Interviewer: The target is a tail fiber protein from unclassified Caudoviricetes: MAFTGIHAVSAYAGLKGFNNSTQQLLGSAEWSDNLTAAGTSAKKAGSSGAPASYGKPVIRFYAAADSWVVVGKPSVININTGARHFVKALEHYDIGVDFGDTFAWTPVV

The starting design is a 73-residue minibinder: SPGRFLRELDRYLASMTQEDMDFIREGAKEKPDKFRRMARDELRDIREDGGPPSRRLRRYIREIEEILREIDQ

Where do they meet?

Designer: The binder's helices cover the target's stretch from K44 to K56, mostly loop with a short helix at A52 to Y54, along with nearby L15, E30 and F99. All structures and binding effects here are computed, and none is measured.

Interviewer: What does K to Y at position 34, in helix 3, do?

Designer: Computed binding goes down. The lysine only grazes target A29, E30 and S48, whereas tyrosine lies against S28, E30 and S48 and hydrogen-bonds to the S28 backbone. Binder I24 loses target F99, but the contacts don't clearly explain the decline.

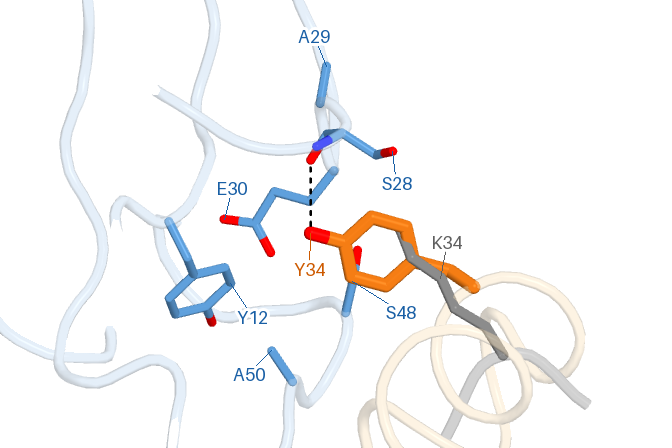
K to Y at position 34, with the old side chain gray, the new one orange, and target residues including S28, E30 and S48 blue. These views use one predicted model apiece and draw its polar contacts as dashes; only those that persist from model to model count as bonds in the text.

Interviewer: And Y to V at position 60, in helix 4?

Designer: It is predicted to be strongly deleterious. Y60 touches target A52 and hydrogen-bonds to its backbone. Valine probably cannot reach, and the variant has no reliable modelled placement.

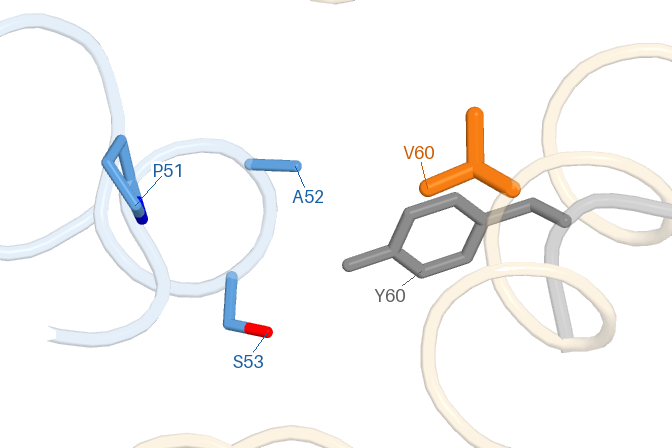
Y to V at position 60, beside target P51, A52 and S53.

Interviewer: What about L to A at position 9, in helix 1?

Designer: Computed binding falls sharply. Leucine nestles against target L15, A52 and S53. With alanine the docking becomes uncertain, plausibly because it leaves a hydrophobic gap.

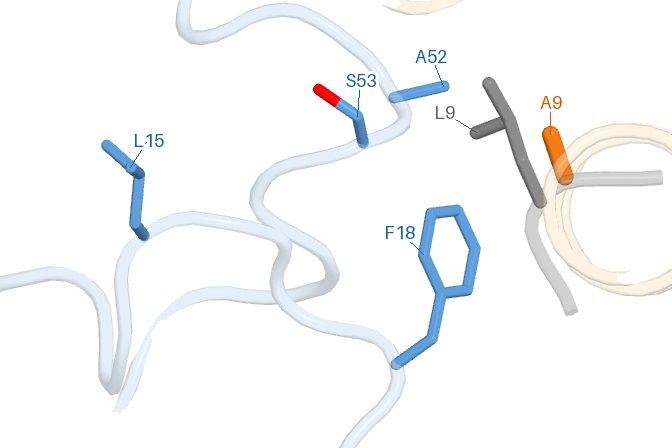
L to A at position 9, near target L15, F18, A52 and S53.

Interviewer: Y to Q at position 12, on the same helix?

Designer: That is computed to be unfavorable. Glutamine hydrogen-bonds to the target's A52 backbone, but gives up the ring's packing against L15, A52, G55 and K56 and the bond to the K56 backbone. Polar contact apparently cannot replace that surface.

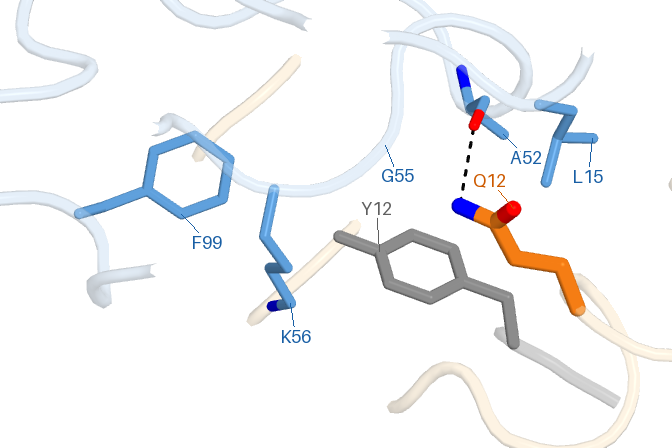
Y to Q at position 12, among target L15, A52, G55 and K56.

Interviewer: How does Y to Q at position 60 fare?

Designer: It is predicted to destabilize the complex greatly, and no dependable arrangement emerges. Glutamine can donate hydrogen bonds, but may be too short or flexible to reproduce tyrosine's hold on target A52.

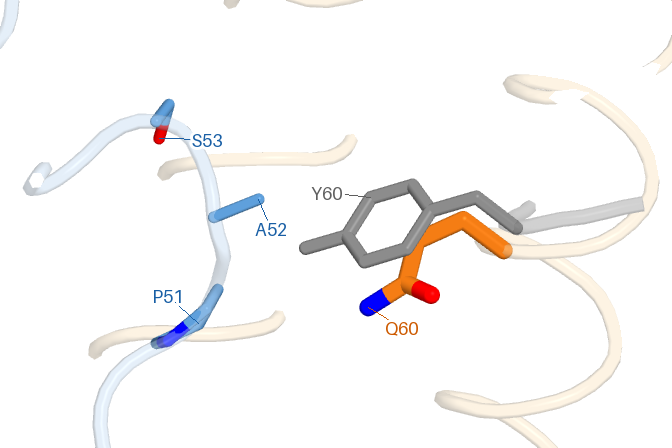
Y to Q at position 60, with target P51, A52 and S53.

Interviewer: And K to M at position 34?

Designer: The prediction is neutral, so the starting design remains the baseline. Methionine rests against target E30, which lysine only brushes, and binder K31 gains a hydrogen bond to the E30 backbone. These additions seem to matter little.

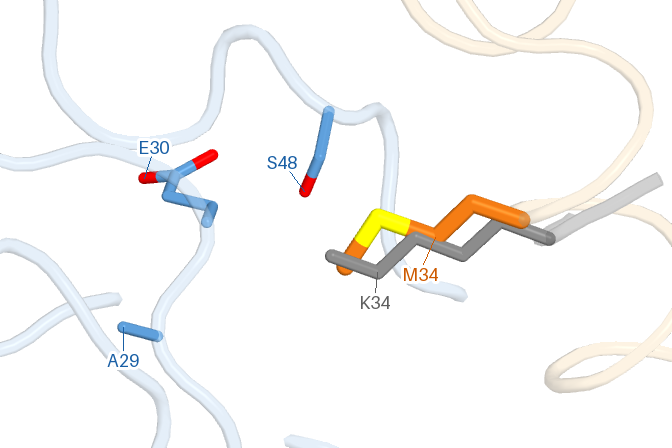
K to M at position 34, near target A29, E30 and S48.

Interviewer: What happens with E to W at position 42, in helix 3?

Designer: Computed binding drops steeply. Glutamate touches target P51 and hydrogen-bonds to the A52 and S53 backbone and the S53 side chain. Bulky tryptophan cannot accept those bonds, which may be why its placement is unresolved.

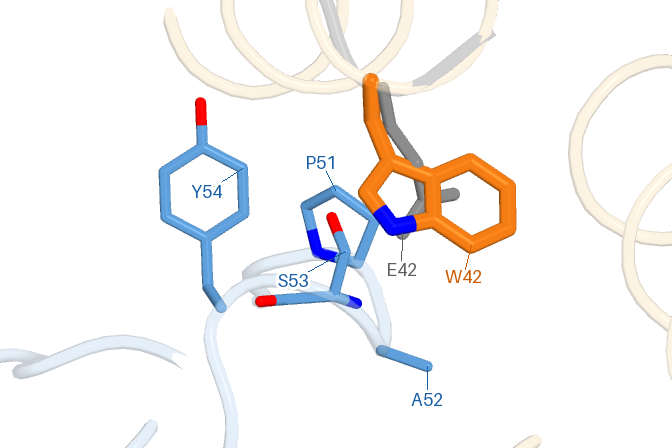
E to W at position 42, overlaid on the earlier design's pose beside target P51 to Y54.

Interviewer: M to R at position 38, also in helix 3?

Designer: Computed binding goes up, and this variant becomes the baseline. Arginine keeps methionine's packing against target A50, P51 and Y54, adding a salt bridge to E30 and hydrogen bonds to Y54 and the S48 and G49 backbone. Its long stem and charged tip seem to suit a nonpolar patch with a polar rim. Elsewhere, binder Y12 gains a bond to the target's G55 backbone, while binder E42 loses its bond to A52.

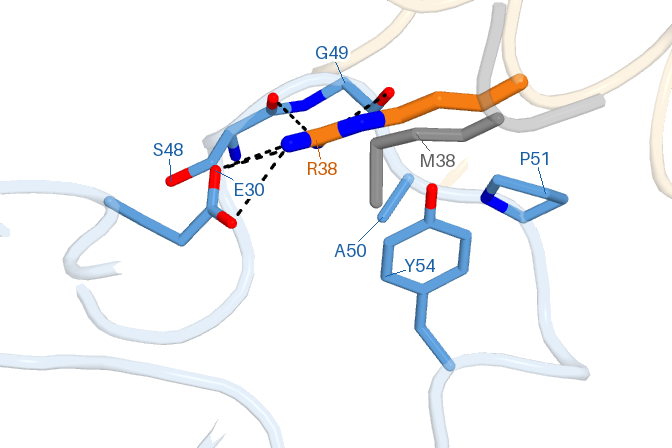
M to R at position 38, among target E30, S48, G49, P51 and Y54.

Interviewer: What about K to N at position 31, in a loop?

Designer: Computed binding is essentially unchanged, and K31 stays. Either side chain contacts target S48. Binder F23 loses contact with target K44, G46 and S47, at no evident cost.

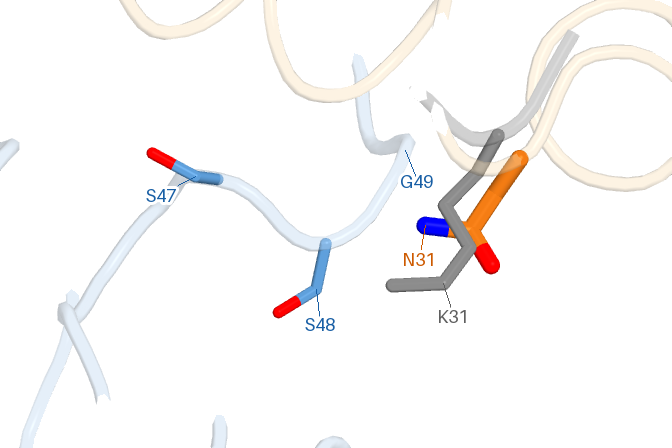
K to N at position 31, beside target S47, S48 and G49.

Interviewer: And I to Y at position 24, in helix 2?

Designer: This substitution is computed to be highly unfavorable. In the baseline, isoleucine fits against target P51, A52 and F99. Tyrosine yields no convincing complex, perhaps because its ring crowds that space.

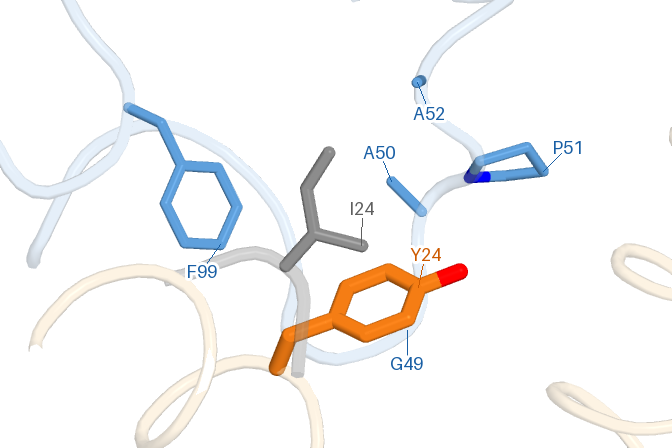
I to Y at position 24, near target P51, A52 and F99.

Interviewer: How about R to H at position 38?

Designer: Computed binding goes far down. Histidine still contacts target P51 and hydrogen-bonds to Y54, but loses A50, the E30 salt bridge and the bonds to the loop backbone. It is probably too short, and is mostly uncharged.

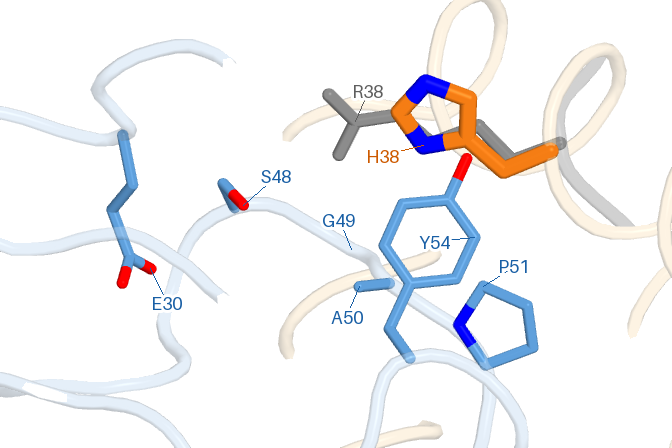
R to H at position 38, with target E30, A50, P51 and Y54.

Interviewer: E to P at position 42?

Designer: It is predicted to destabilize the complex severely, leaving the binding geometry uncertain. Proline cannot reproduce glutamate's hydrogen bonds to target S53 and may also distort helix 3.

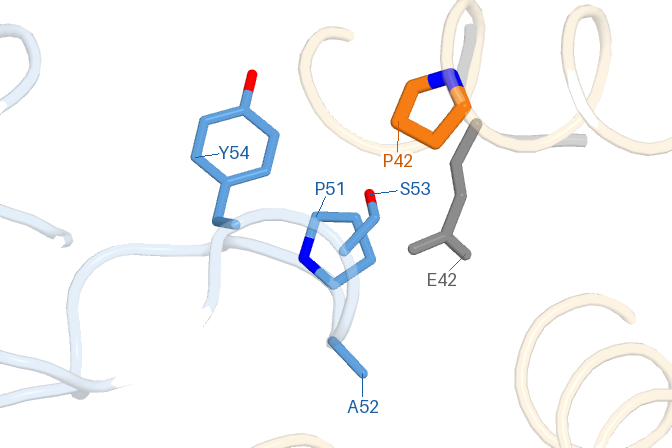
E to P at position 42, overlaid on the earlier design's pose near target P51 to Y54.

Interviewer: What does Y to F at position 60 do?

Designer: The predicted effect is strongly deleterious, with no trustworthy docking. Phenylalanine keeps the ring and lacks only the hydroxyl, suggesting that the hydrogen bond to the target's A52 backbone is crucial.

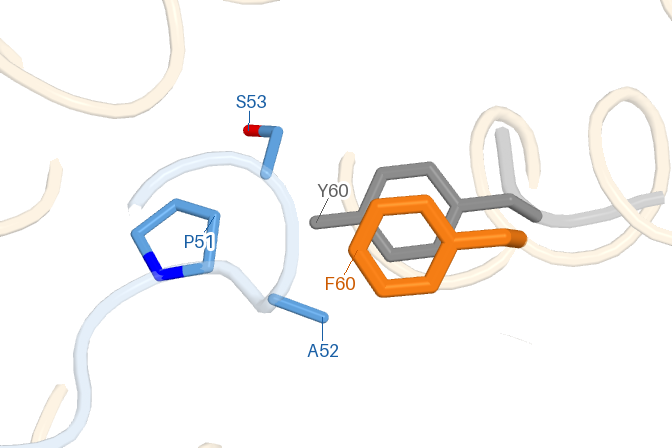
Y to F at position 60, beside target P51, A52 and S53.

Interviewer: And G to T at position 27, in helix 2?

Designer: That is predicted to be beneficial, and it joins R38 in the baseline. Glycine scarcely reaches target S47 and G49, while threonine settles against S47. Filling that gap may outweigh the loss of binder R38's bond to target G49.

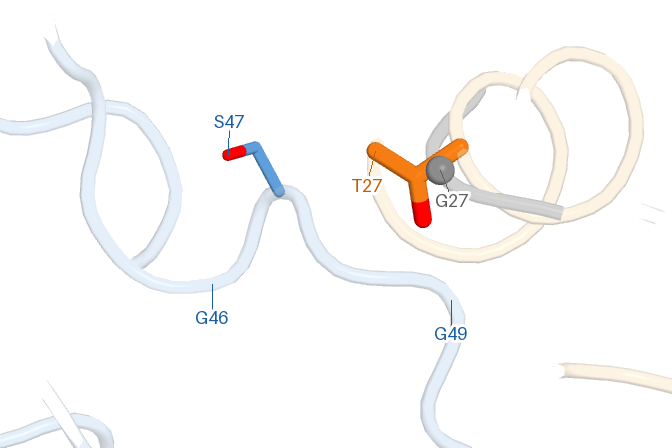
G to T at position 27, near target G46, S47 and G49.

Interviewer: What about R to M at position 38, restoring the original residue?

Designer: Computed binding goes down sharply. Methionine retains the packing against target A50, P51 and Y54, but loses the E30 salt bridge and the hydrogen bonds to S48 and Y54. A new salt bridge from binder D20 to target K56 apparently cannot compensate.

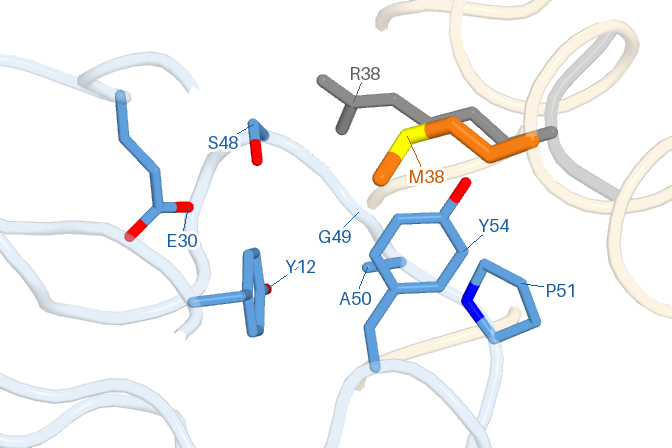
R to M at position 38, among target E30, S48, A50, P51 and Y54.

Interviewer: How does Y to F at position 12 fare?

Designer: It is predicted to stabilize the complex and is carried into the baseline. The hydrogen bonds to the target's G55 and K56 backbone disappear, but the ring keeps its packing against L15, A52, G55 and K56 and adds F99. Together with the glutamine variant, this suggests that nonpolar surface matters more here than hydrogen bonding.

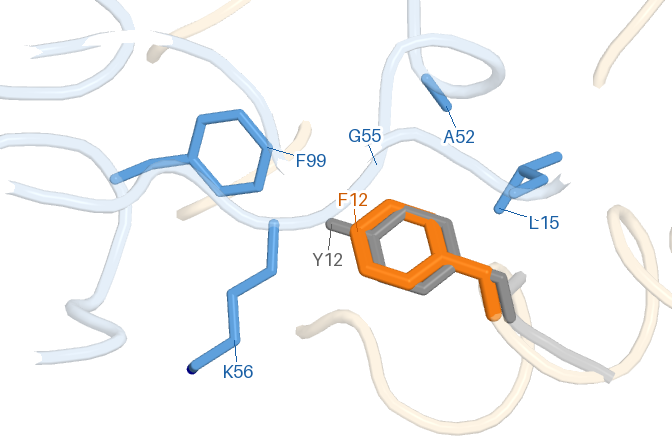
Y to F at position 12, with target L15, A52, G55, K56 and F99.

Interviewer: And Y to I at position 60?

Designer: It is computed to be very unfavorable, and the binder finds no well-defined position. Isoleucine is hydrophobic, but has neither tyrosine's reach nor a hydroxyl to offer target A52, which likely explains the loss.

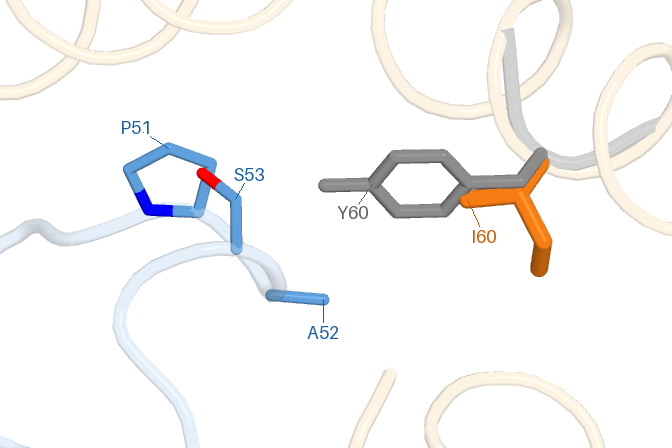
Y to I at position 60, overlaid on the earlier design's pose beside target P51, A52 and S53.

Interviewer: Which design comes out best overall?

Designer: The one combining Y to F at position 12, G to T at position 27 and M to R at position 38. Its computed binding is far better than the starting design's, and its interface is confidently predicted.

Its sequence is: SPGRFLRELDRFLASMTQEDMDFIRETAKEKPDKFRRRARDELRDIREDGGPPSRRLRRYIREIEEILREIDQ

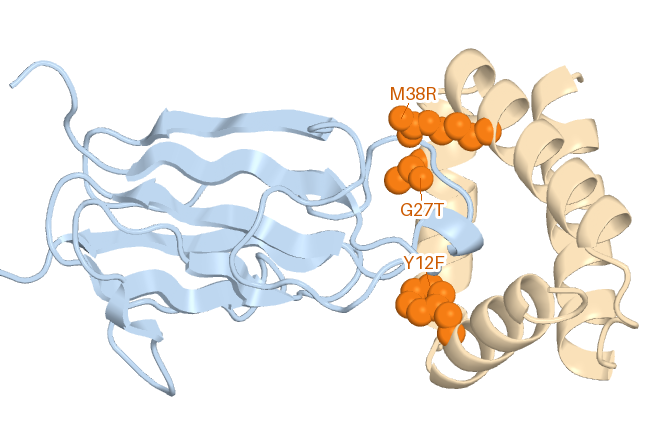
The whole final complex, with the target pale blue, the binder pale orange and the side chains that differ from the start as orange spheres.

Interviewer: So what does this target want from a binder?

Designer: The predictions favor polar anchors around the target's short helix: tyrosine at binder position 60 for the A52 backbone, glutamate at 42 for S53, and arginine at 38 to lie across A50, P51 and Y54 while reaching E30.

Beside these they favor well-fitted nonpolar side chains, with leucine at 9 and phenylalanine at 12 against target L15 and A52, and isoleucine at 24 against F99. Threonine at 27 suits the target's loop at S47. Binder F23 and F35 also cover that loop, though no variant tests them, while the substitutions at 31 and 34 bring no predicted gain.

The predictions argue against shrinking position 9, putting a large ring at 24, trading the ring at 12 for a polar side chain, or replacing any of the polar anchors, even with a residue as similar as phenylalanine is to tyrosine.